# Reading an Interface Swap by Swap: A Three-Helix Minibinder on a MerR-Family Regulator

## The starting design and how it sits

The target is a MerR family transcriptional regulator from bacteria, a member of a well-known family of DNA-binding proteins. The sequence used here may be only one domain of it.

Target sequence: MTKQQHRIEITTLCRHYQVERTFFSLLSDIGLIETITIQDSLYVDETDIRLIDKIIRLHRELNINPEGIDVIINLLDRIDDLEQQLTASQNRLGLYENN

The binder is a minibinder of 63 residues, folded as three helices.

Starting design: MSSILEEFDIYIKALAKELKGKDGSEETEELKEKVEKYLKAKGNEEEQLKAILEITELLRKFL

Backbone model:
């Protein structure tokens, strides 16, 4: 017990989002989320709730399986990273070209 | 450049596989159309990049 516990039981998320436990099991199996077992119950870290909410939105909007959601999230993360690199490069050019 | 397109080619083809055969909402069908646009642009890097940007824009609207 070295710090505060900020975990949410999977059954709570299942009730809140109205999805089956197998949905979260698949997310964990493909590595999109991490779960921890405490006394036969599964939990997620509260800091992952924003990610989980994005996953649920994609699932509902596109009626797509966790494997497809994983692809989408990785694609968007990579594009965000490239946009950050482009912005950094443009700022360097701005220092030399825009007096 | 070709390394970036090769990376996104892997992602887009995986997405196409996961969308195949899905009965979909209007949003799903729009995504399928943009993914198909990418696939049809084989050999034209400019059109491939445009399609990737359209796919990205659409996906960001869902989030």
């Amino acid at each position: 017990m070295t710090k505060q516990q900020h975990r949410i039981e999977i059954t709570t998320l299942c009730r809140h989002y109205q999805v089956e436990r197998t949905f979260f099991s698949l997310l964990s199996d493909i590595g999109l989320i991490e779960t921890i077992t405490i006394q036969d119950s599964l939990y997620v870290d509260e800091t992952d709730i924003r990610l989980i909410d994005k996953i649920i939105r994609l699932h509902r909007e596109l009626n797509i399986n966790p494997e497809g959601i994983d692809v989408i999230i990785n694609l968007l993360d990579r594009i965000d990273d490239l946009e950050q690199q482009l912005t950094a490069s443009q700022n360097r050019l701005g220092l030399y070209e825009n007096n | 450049m070709s390394s970036i397109l090769e990376e996104f080619d892997i992602y887009i083809k995986a997405l196409a596989k996961e969308l195949k055969g899905k009965d979909g909402s209007e949003e799903t069908e729009e995504l399928k159309e943009k993914v198909e646009k990418y696939l049809k642009a084989k050999g034209n890097e400019e059109e491939q990049l445009k399609a990737i940007l359209e796919i990205t824009e659409l996906l960001r609207k869902f989030l």

All the structures below are computer models, and each verdict on binding is a prediction scored from those models, not a measurement. Whether any of these designs really binds is unknown.

The binder sits against two target helices and the short loop between them, N63 to N65. Its helix 1 runs along the second target helix. There I4, F8, Y11, I12, A14 and L15 form a mostly greasy stripe against the target's V71, I72, L75, I79 and L82, while E7 pairs its negative charge with the target's R78. E18, further along, lies close to the target's E67, which is also negative. Around the start of helix 2, the side chains of S25 and T28 hydrogen-bond to the target's backbone at E61 and L62, and E27 sits near E61, another pair of like charges. On helix 3, L59 rests on the target's I72 and L76, R60 forms salt bridges with the target's D80 and E83, and F62 covers the target's E61 and L62.

Each design below changes the working design, meaning the best one so far. Swaps are carried forward only when the text says so.

## The greasy stripe and the loop side

What happens if two positions become leucine and one becomes histidine: Y11L on helix 1, with T56L and F62H on helix 3?

Result: The predicted effect is strongly negative, and the working design stays as it is. L11 still touches the target's N74 and L75, as Y11 did. L56 keeps I79 and adds L75, and H62 stays on E61 and L62 with a new hydrogen bond to E61. The binder's L59 does lose L76, although L63 picks it up. One possible reason is that both aromatic rings are gone, but the contacts alone don't explain so large a drop.

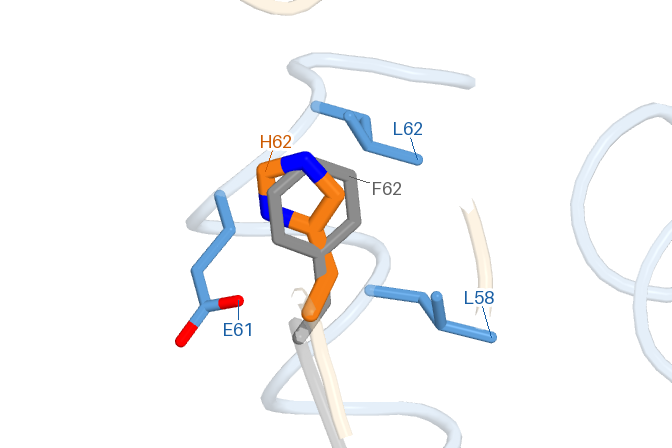
Close-up of F62H, with the old side chain in gray, the new one in orange and the target's L58, E61 and L62 in blue. Only one of the repeated predictions is pictured each time, with dashes for its possible hydrogen bonds; only those that persist from model to model count as bonds in the text.

What if both acidic residues near the target's acids are replaced, with E18I near the end of helix 1 and E27K on helix 2?

Result: This design is predicted to be deleterious, so neither swap is kept. I18 leaves the target's E67 and lies against I64, G68 and V71. K27 now forms a salt bridge with E61, where E27 had placed like charge beside like. Both local changes look reasonable on paper, so the contacts don't account for the loss, and the pair can't be separated here.

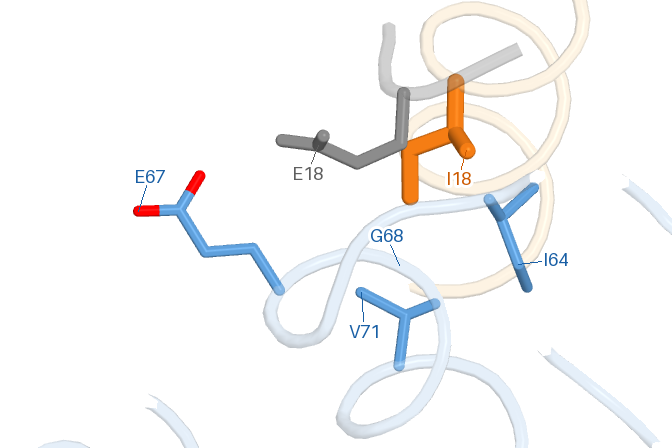
Close-up of E18I beside the target's I64, E67, G68 and V71.

## The R78 pairing and the E67 end

How does the design respond to E7K and L15I on helix 1 together with L59R on helix 3?

Result: It comes out far behind the working design in the prediction, which is left unchanged. The model no longer settles on a dependable placement, so no new contacts can be read. In the working design, E7 pairs with the target's R78, while L15 and L59 both rest on I72. A likely contributor is K7, which would bring a positive charge to the positive R78, though any of the three could matter.

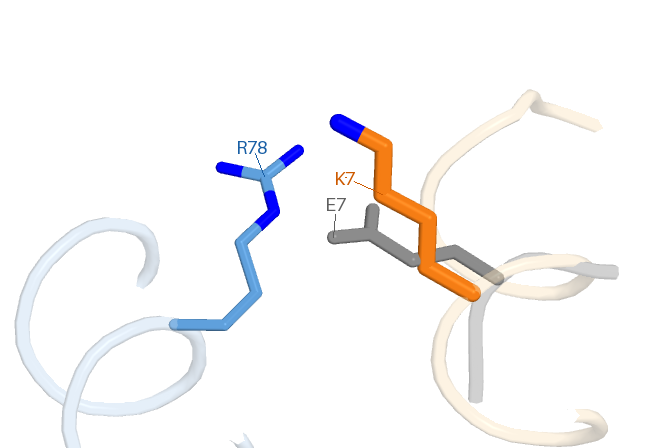
E7K laid onto the earlier design's pose, beside the target's R78.

What do two aromatic residues do, E18Y on helix 1 and T56F on helix 3?

Result: The pair is computed to be very unfavorable, and the working design stands. Again the model gives no trustworthy placement. E18 had been lying against the target's E67 and G68, and T56 against I79. With no new contacts to compare, the cause stays open, as does the share of each swap.

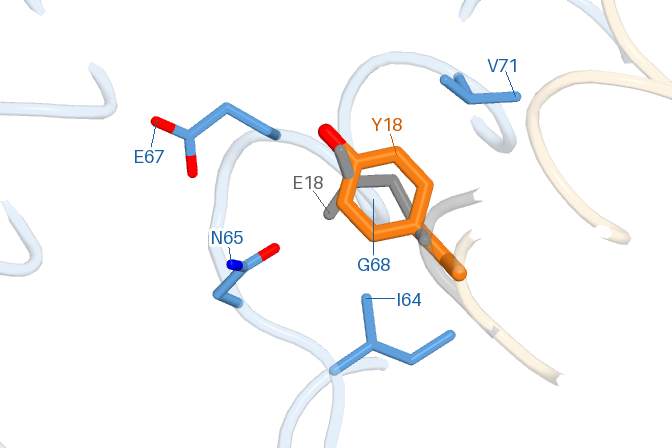
Close-up of E18Y beside the target's I64, N65, E67, G68 and V71.

## Around the target's loop

What if I4H at the start of helix 1 is combined with K22M, in the binder's loop after that helix, and E27K on helix 2?

Result: The trio is predicted to be neutral, and the working design is kept. H4 still rests on the target's L82. M22 settles against I64, where K22 had only light contact with N63 and N65. K27 again forms a salt bridge with E61. Perhaps the surface near position 4 is forgiving, since a polar ring stands in for isoleucine there at no predicted cost to the whole.

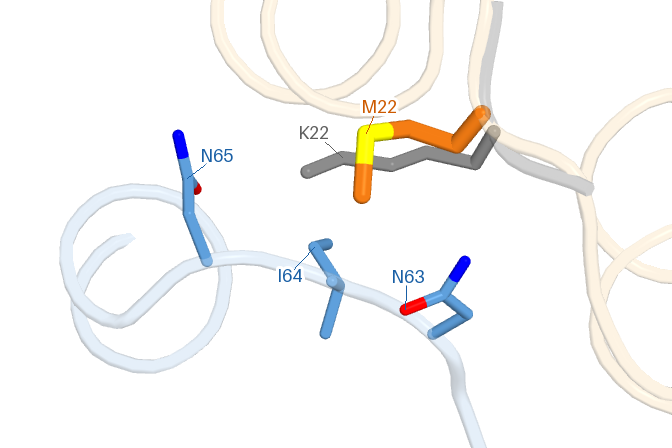
Close-up of K22M beside the target's N63, I64 and N65.

How does a tryptophan fare at the end of helix 1, in E18W, when E27Q removes a charge on helix 2?

Result: The predicted effect is negative and large, so both swaps are dropped. W18 reaches the target's loop, touching N63 and I64 and hydrogen-bonding to N65, but it gives up E67 and G68. Q27 makes only slight contact with E61 and L62. Meanwhile T28 loses its hydrogen bond to the backbone of L62, which may be part of the cost.

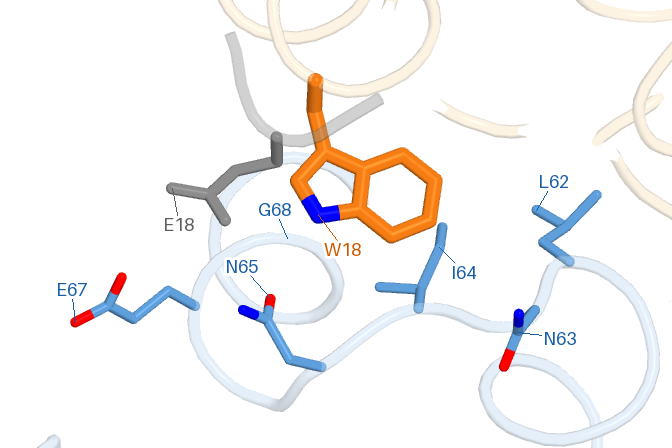
Close-up of E18W beside the target's L62, N63, I64, N65, E67 and G68.

## Helix 3 against the second target helix

What follows from E7G on helix 1 and L59K on helix 3?

Result: This design is computed to be strongly unfavorable, and the working design does not change. The placement is too uncertain to list contacts. Glycine has no side chain with which to replace E7's salt bridge to the target's R78, and lysine would put a charge where L59 rests on I72 and L76. Either loss could be responsible.

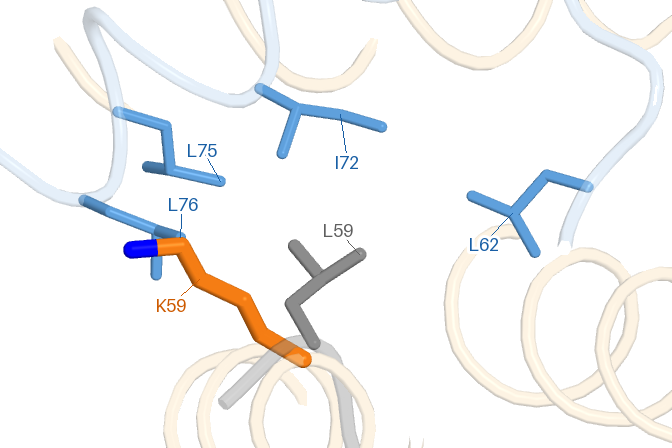
L59K laid onto the earlier design's pose, beside the target's L62, I72, L75 and L76.

What if tyrosine replaces glutamate twice, as E7Y on helix 1 and E27Y on helix 2?

Result: It comes out behind in the prediction, and the working design remains. Y7 has only faint contact with the target's R78, and the salt bridge is gone. Y27 lies against L62, but T28 loses its hydrogen bond to that residue's backbone and F62 moves off L62 onto R57. The missing charge pair at R78 is one plausible reason.

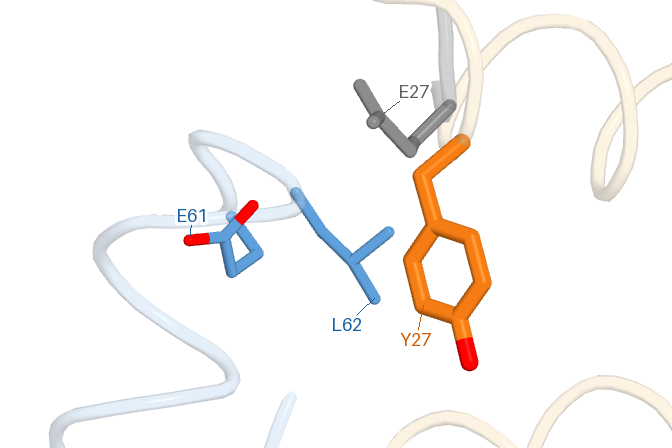
Close-up of E27Y beside the target's E61 and L62.

What is the effect of making helix 3 greasier with T56L and R60V?

Result: The pair is predicted to be highly deleterious, and it is not adopted. The model offers no reliable placement. R60 had formed salt bridges with the target's D80 and E83, and an uncharged valine cannot. That loss probably counts, although T56L came along and its share is unknown.

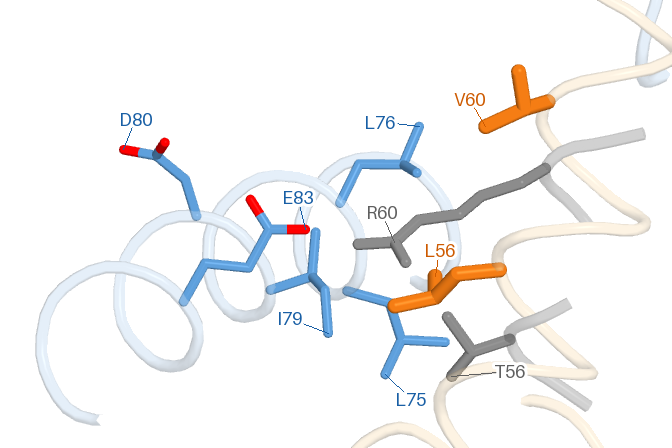
Close-up of T56L and R60V beside the target's L75, L76, I79, D80 and E83.

## The binder's first loop

Can larger side chains be placed at A14M on helix 1 and K22Y in the loop after it?

Result: The prediction calls this design neutral, and the working design is retained. M14 rests on the target's V71 just as A14 did. Y22 touches N63 and I64 more firmly than K22 touched N63 and N65. The extra size seems to be tolerated, perhaps because neither swap removes an important contact.

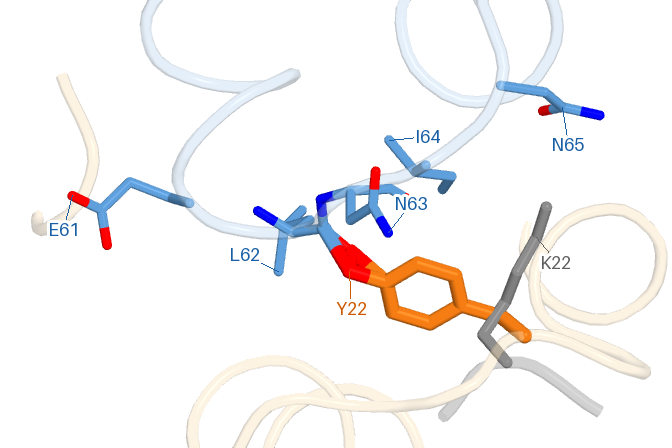
Close-up of K22Y beside the target's E61, L62, N63, I64 and N65.

What about two amide side chains in the same loop, K22Q and S25N?

Result: This design is predicted to be beneficial, and both swaps are carried forward. Q22 now lies against the target's I64, and N25 keeps the hydrogen bond that S25 made to the backbone of E61. Polar residues evidently suit this edge in the model, yet the contacts change little. M22 and Y22 also met I64 without a predicted gain, so that contact alone doesn't explain the result.

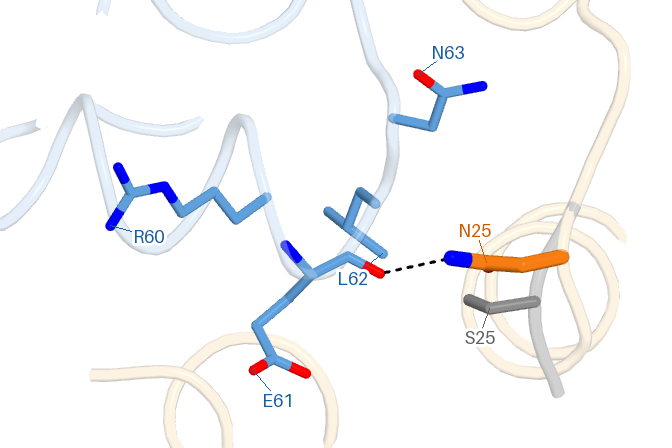
Close-up of S25N beside the target's R60, E61, L62 and N63.

## The middle of the interface

How do L59H and F62M, both on helix 3, change the working design?

Result: The predicted effect is strongly negative, and neither swap is kept. No placement is dependable enough to compare. L59 had rested on the target's I72 and L76, and F62 on E61 and L62. Histidine is more polar than leucine, which may suit that greasy spot poorly, but the two swaps were not tried apart.

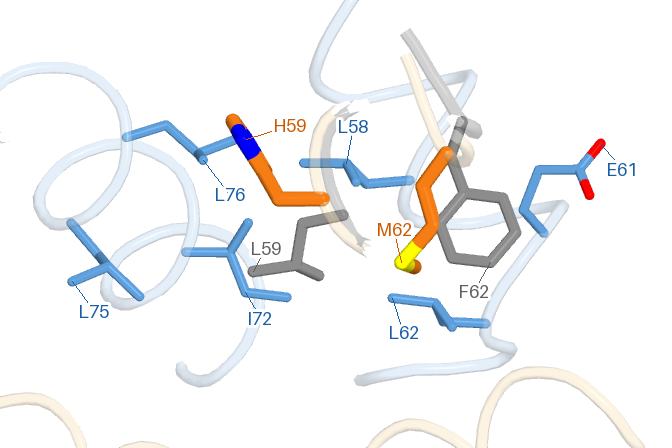
L59H and F62M laid onto the earlier design's pose, beside the target's L58, E61, L62, I72, L75 and L76.

What if L15F puts a ring in the middle of helix 1 while E27Q takes the charge from helix 2?

Result: The pair falls far behind the working design in the prediction and is set aside. F15 touches the target's V71 as well as I72, and Q22 gains hydrogen bonds to N65. Against that, E18 loses its own hydrogen bond to N65, and Q27 has only slight contact with E61 and L62. This mixed picture doesn't explain so large a loss.

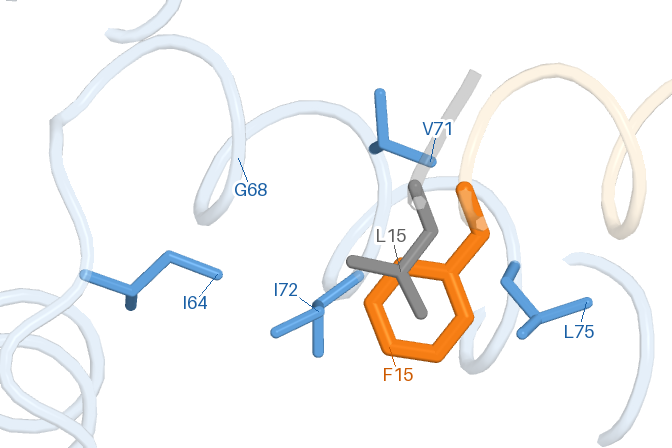
Close-up of L15F beside the target's I64, G68, V71, I72 and L75.

What do I12L on helix 1 and I55W and F62D on helix 3 do together?

Result: They are computed to be very unfavorable, so the working design is untouched. The placement is again unreliable. I12 had rested on the target's L75, which I55 touched only lightly, and F62 covered E61 and L62. D62 would bring a negative charge toward the negative E61, a likely problem, though not one isolated here.

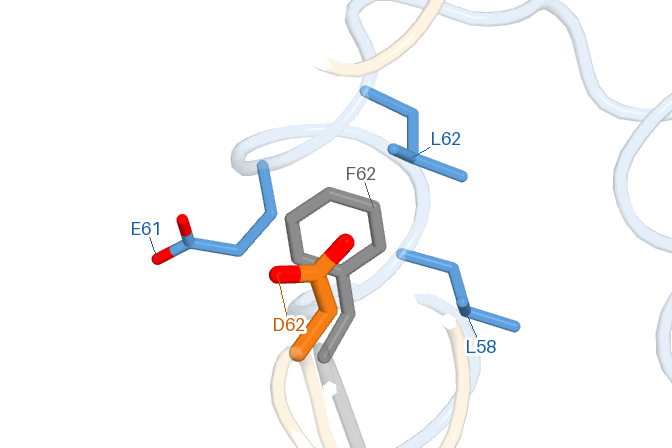
Close-up of F62D beside the target's L58, E61 and L62.

What if one leucine shrinks and another becomes aromatic, with L15V on helix 1 and L59F on helix 3?

Result: This design is predicted to be strongly deleterious, and it goes no further. F59 keeps the target's I72 and L76 and adds L62. V15 has only weak contact with V71 and I72, and L63's backbone loses its hydrogen bond to R57. The smaller valine may leave the middle of helix 1 less well filled.

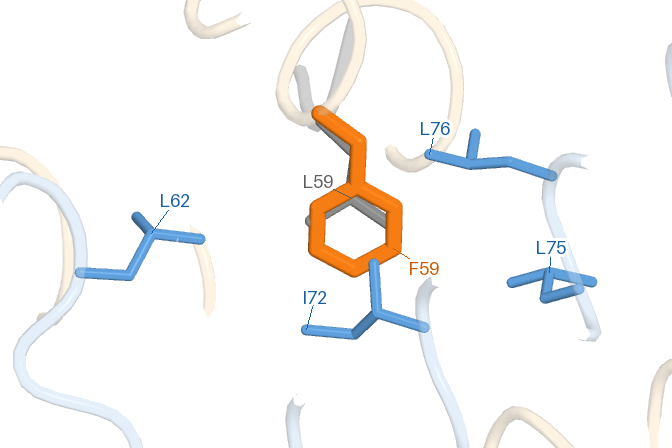
Close-up of L59F beside the target's L62, I72, L75 and L76.

## The start of helix 2

How do E27K and T28Q, neighbors on helix 2, act as a pair?

Result: The pair comes out ahead in the prediction, and both swaps join the working design. K27 forms a salt bridge with the target's E61, replacing a clash of like charges. Q28 hydrogen-bonds to the backbone of both L62 and N63, where T28 reached only L62, and N25 now also touches L62. Matching charge and a longer polar side chain probably both help, but their shares are not separated.

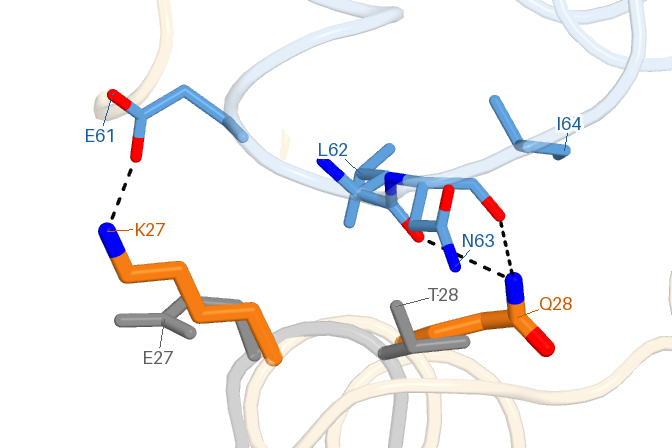
Close-up of E27K and T28Q beside the target's E61, L62, N63 and I64.

## Along helix 1, from end to end

What happens with I4Q at the start of helix 1 and L59R on helix 3?

Result: The swaps are predicted to be neutral, and the working design stays in place. The binder shifts on the target. R59 forms salt bridges with the target's D77 and D80, though it also lies near the positive K54. Q4 touches L82 and L86 only lightly, and E7 loses its salt bridge to R78. The new charge pairs may offset what the shift gives up.

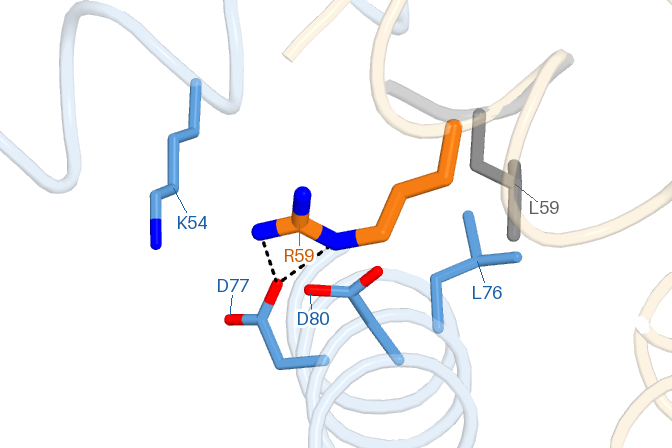
Close-up of L59R with the old binder laid onto the new pose, beside the target's K54, L76, D77 and D80.

What if helix 1 takes I12F and E18R while helix 3 takes L58Y?

Result: The trio is predicted to be beneficial, and all three swaps are carried forward. F12 stays on the target's L75. R18 stays on E67 and G68, but now sets a positive charge beside the negative E67, which is a plausible source of the gain. Neither L58 nor Y58 of the binder has a steady target contact. L15 adds V71, while F8 loses R78 and L31 loses L62.

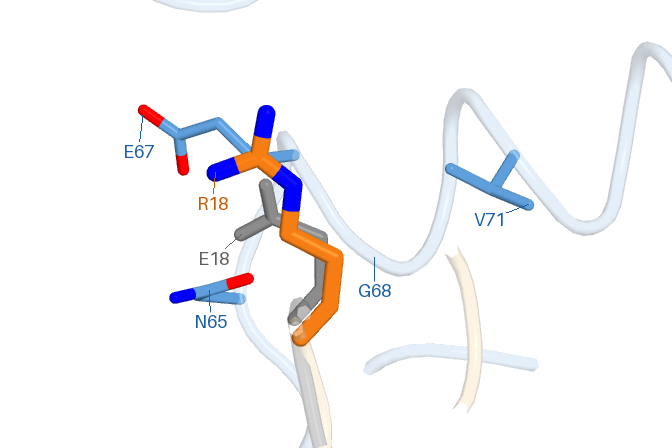
Close-up of E18R beside the target's N65, E67, G68 and V71.

How does the middle of helix 1 take Y11Q and L15I?

Result: This design comes out behind in the prediction, and the working design holds. Y11 had touched the target's N74, L75 and R78, whereas Q11 keeps only L75. I15 holds V71 and I72 and adds L75. The narrower reach of Q11 is the likelier reason, though L15I can't be cleared.

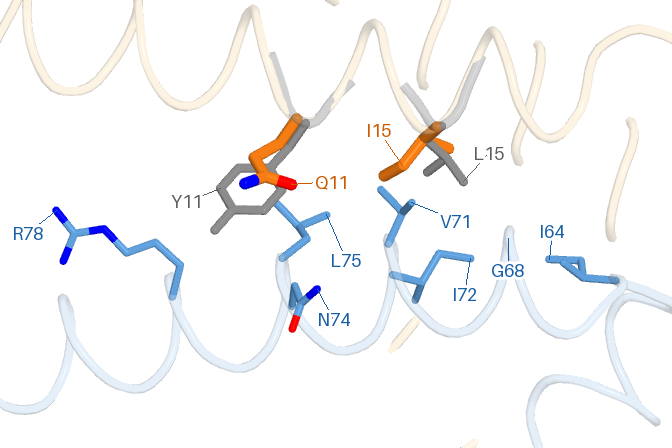
Close-up of Y11Q and L15I beside the target's I64, G68, V71, I72, N74, L75 and R78.

## The whole interface

The best design overall is therefore the working design that took in I12F, E18R, K22Q, S25N, E27K, T28Q and L58Y. It is predicted to be far better than the starting design, and its modelled placement is confident.

Final design: MSSILEEFDIYFKALAKRLKGQDGNEKQEELKEKVEKYLKAKGNEEEQLKAILEITEYLRKFL

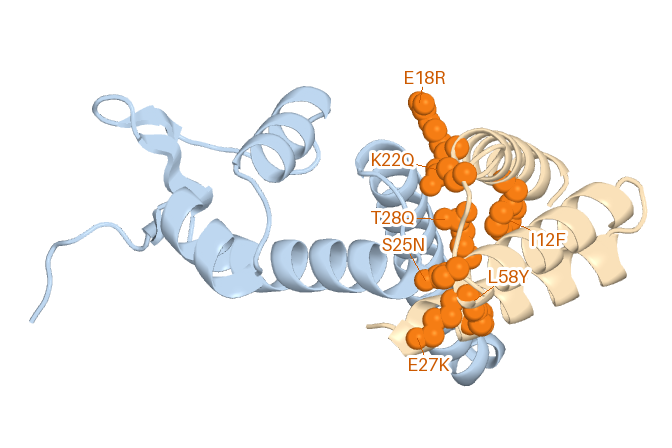
The whole final complex, with the target in pale blue, the binder in pale orange and the side chains that differ from the start shown as orange spheres.

## What this target wants from a binder

The predictions favor a greasy stripe on helix 1 facing the target's V71, I72, L75, I79 and L82. L15 is best left as leucine: isoleucine, valine and phenylalanine all sat in losing designs, though never alone. Y11 looks worth keeping too, since leucine and glutamine both lost in company. Position 12 accepts phenylalanine in a winning group, and position 4 tolerates polar residues.

On helix 3, the predictions favor keeping F62, because histidine, methionine and aspartate all appeared in designs that fell far behind. L59 is similar, with one exception: arginine was neutral when the binder shifted to reach the target's D77 and D80. T56 lost with leucine and phenylalanine, always alongside other swaps.

Charge should answer charge. E7 suits the target's R78 and R60 suits D80 and E83, and removing either usually went with a predicted loss, again never in isolation. Near the target's acidic E61 and E67, positive side chains look best: K27 and R18 both belong to winning groups. Still, K27 also appeared in a neutral design and a losing one, so its benefit seems to depend on its partners. Glutamine at 27 did badly twice.

Around the target's loop, the predictions favor polar side chains that can hydrogen-bond to its backbone, such as N25 and Q28. Things to avoid are like charges face to face, polar or charged residues dropped into the greasy stripe, and the assumption that more contacts mean a better design. W18 and F15 both gained contacts in designs that lost badly.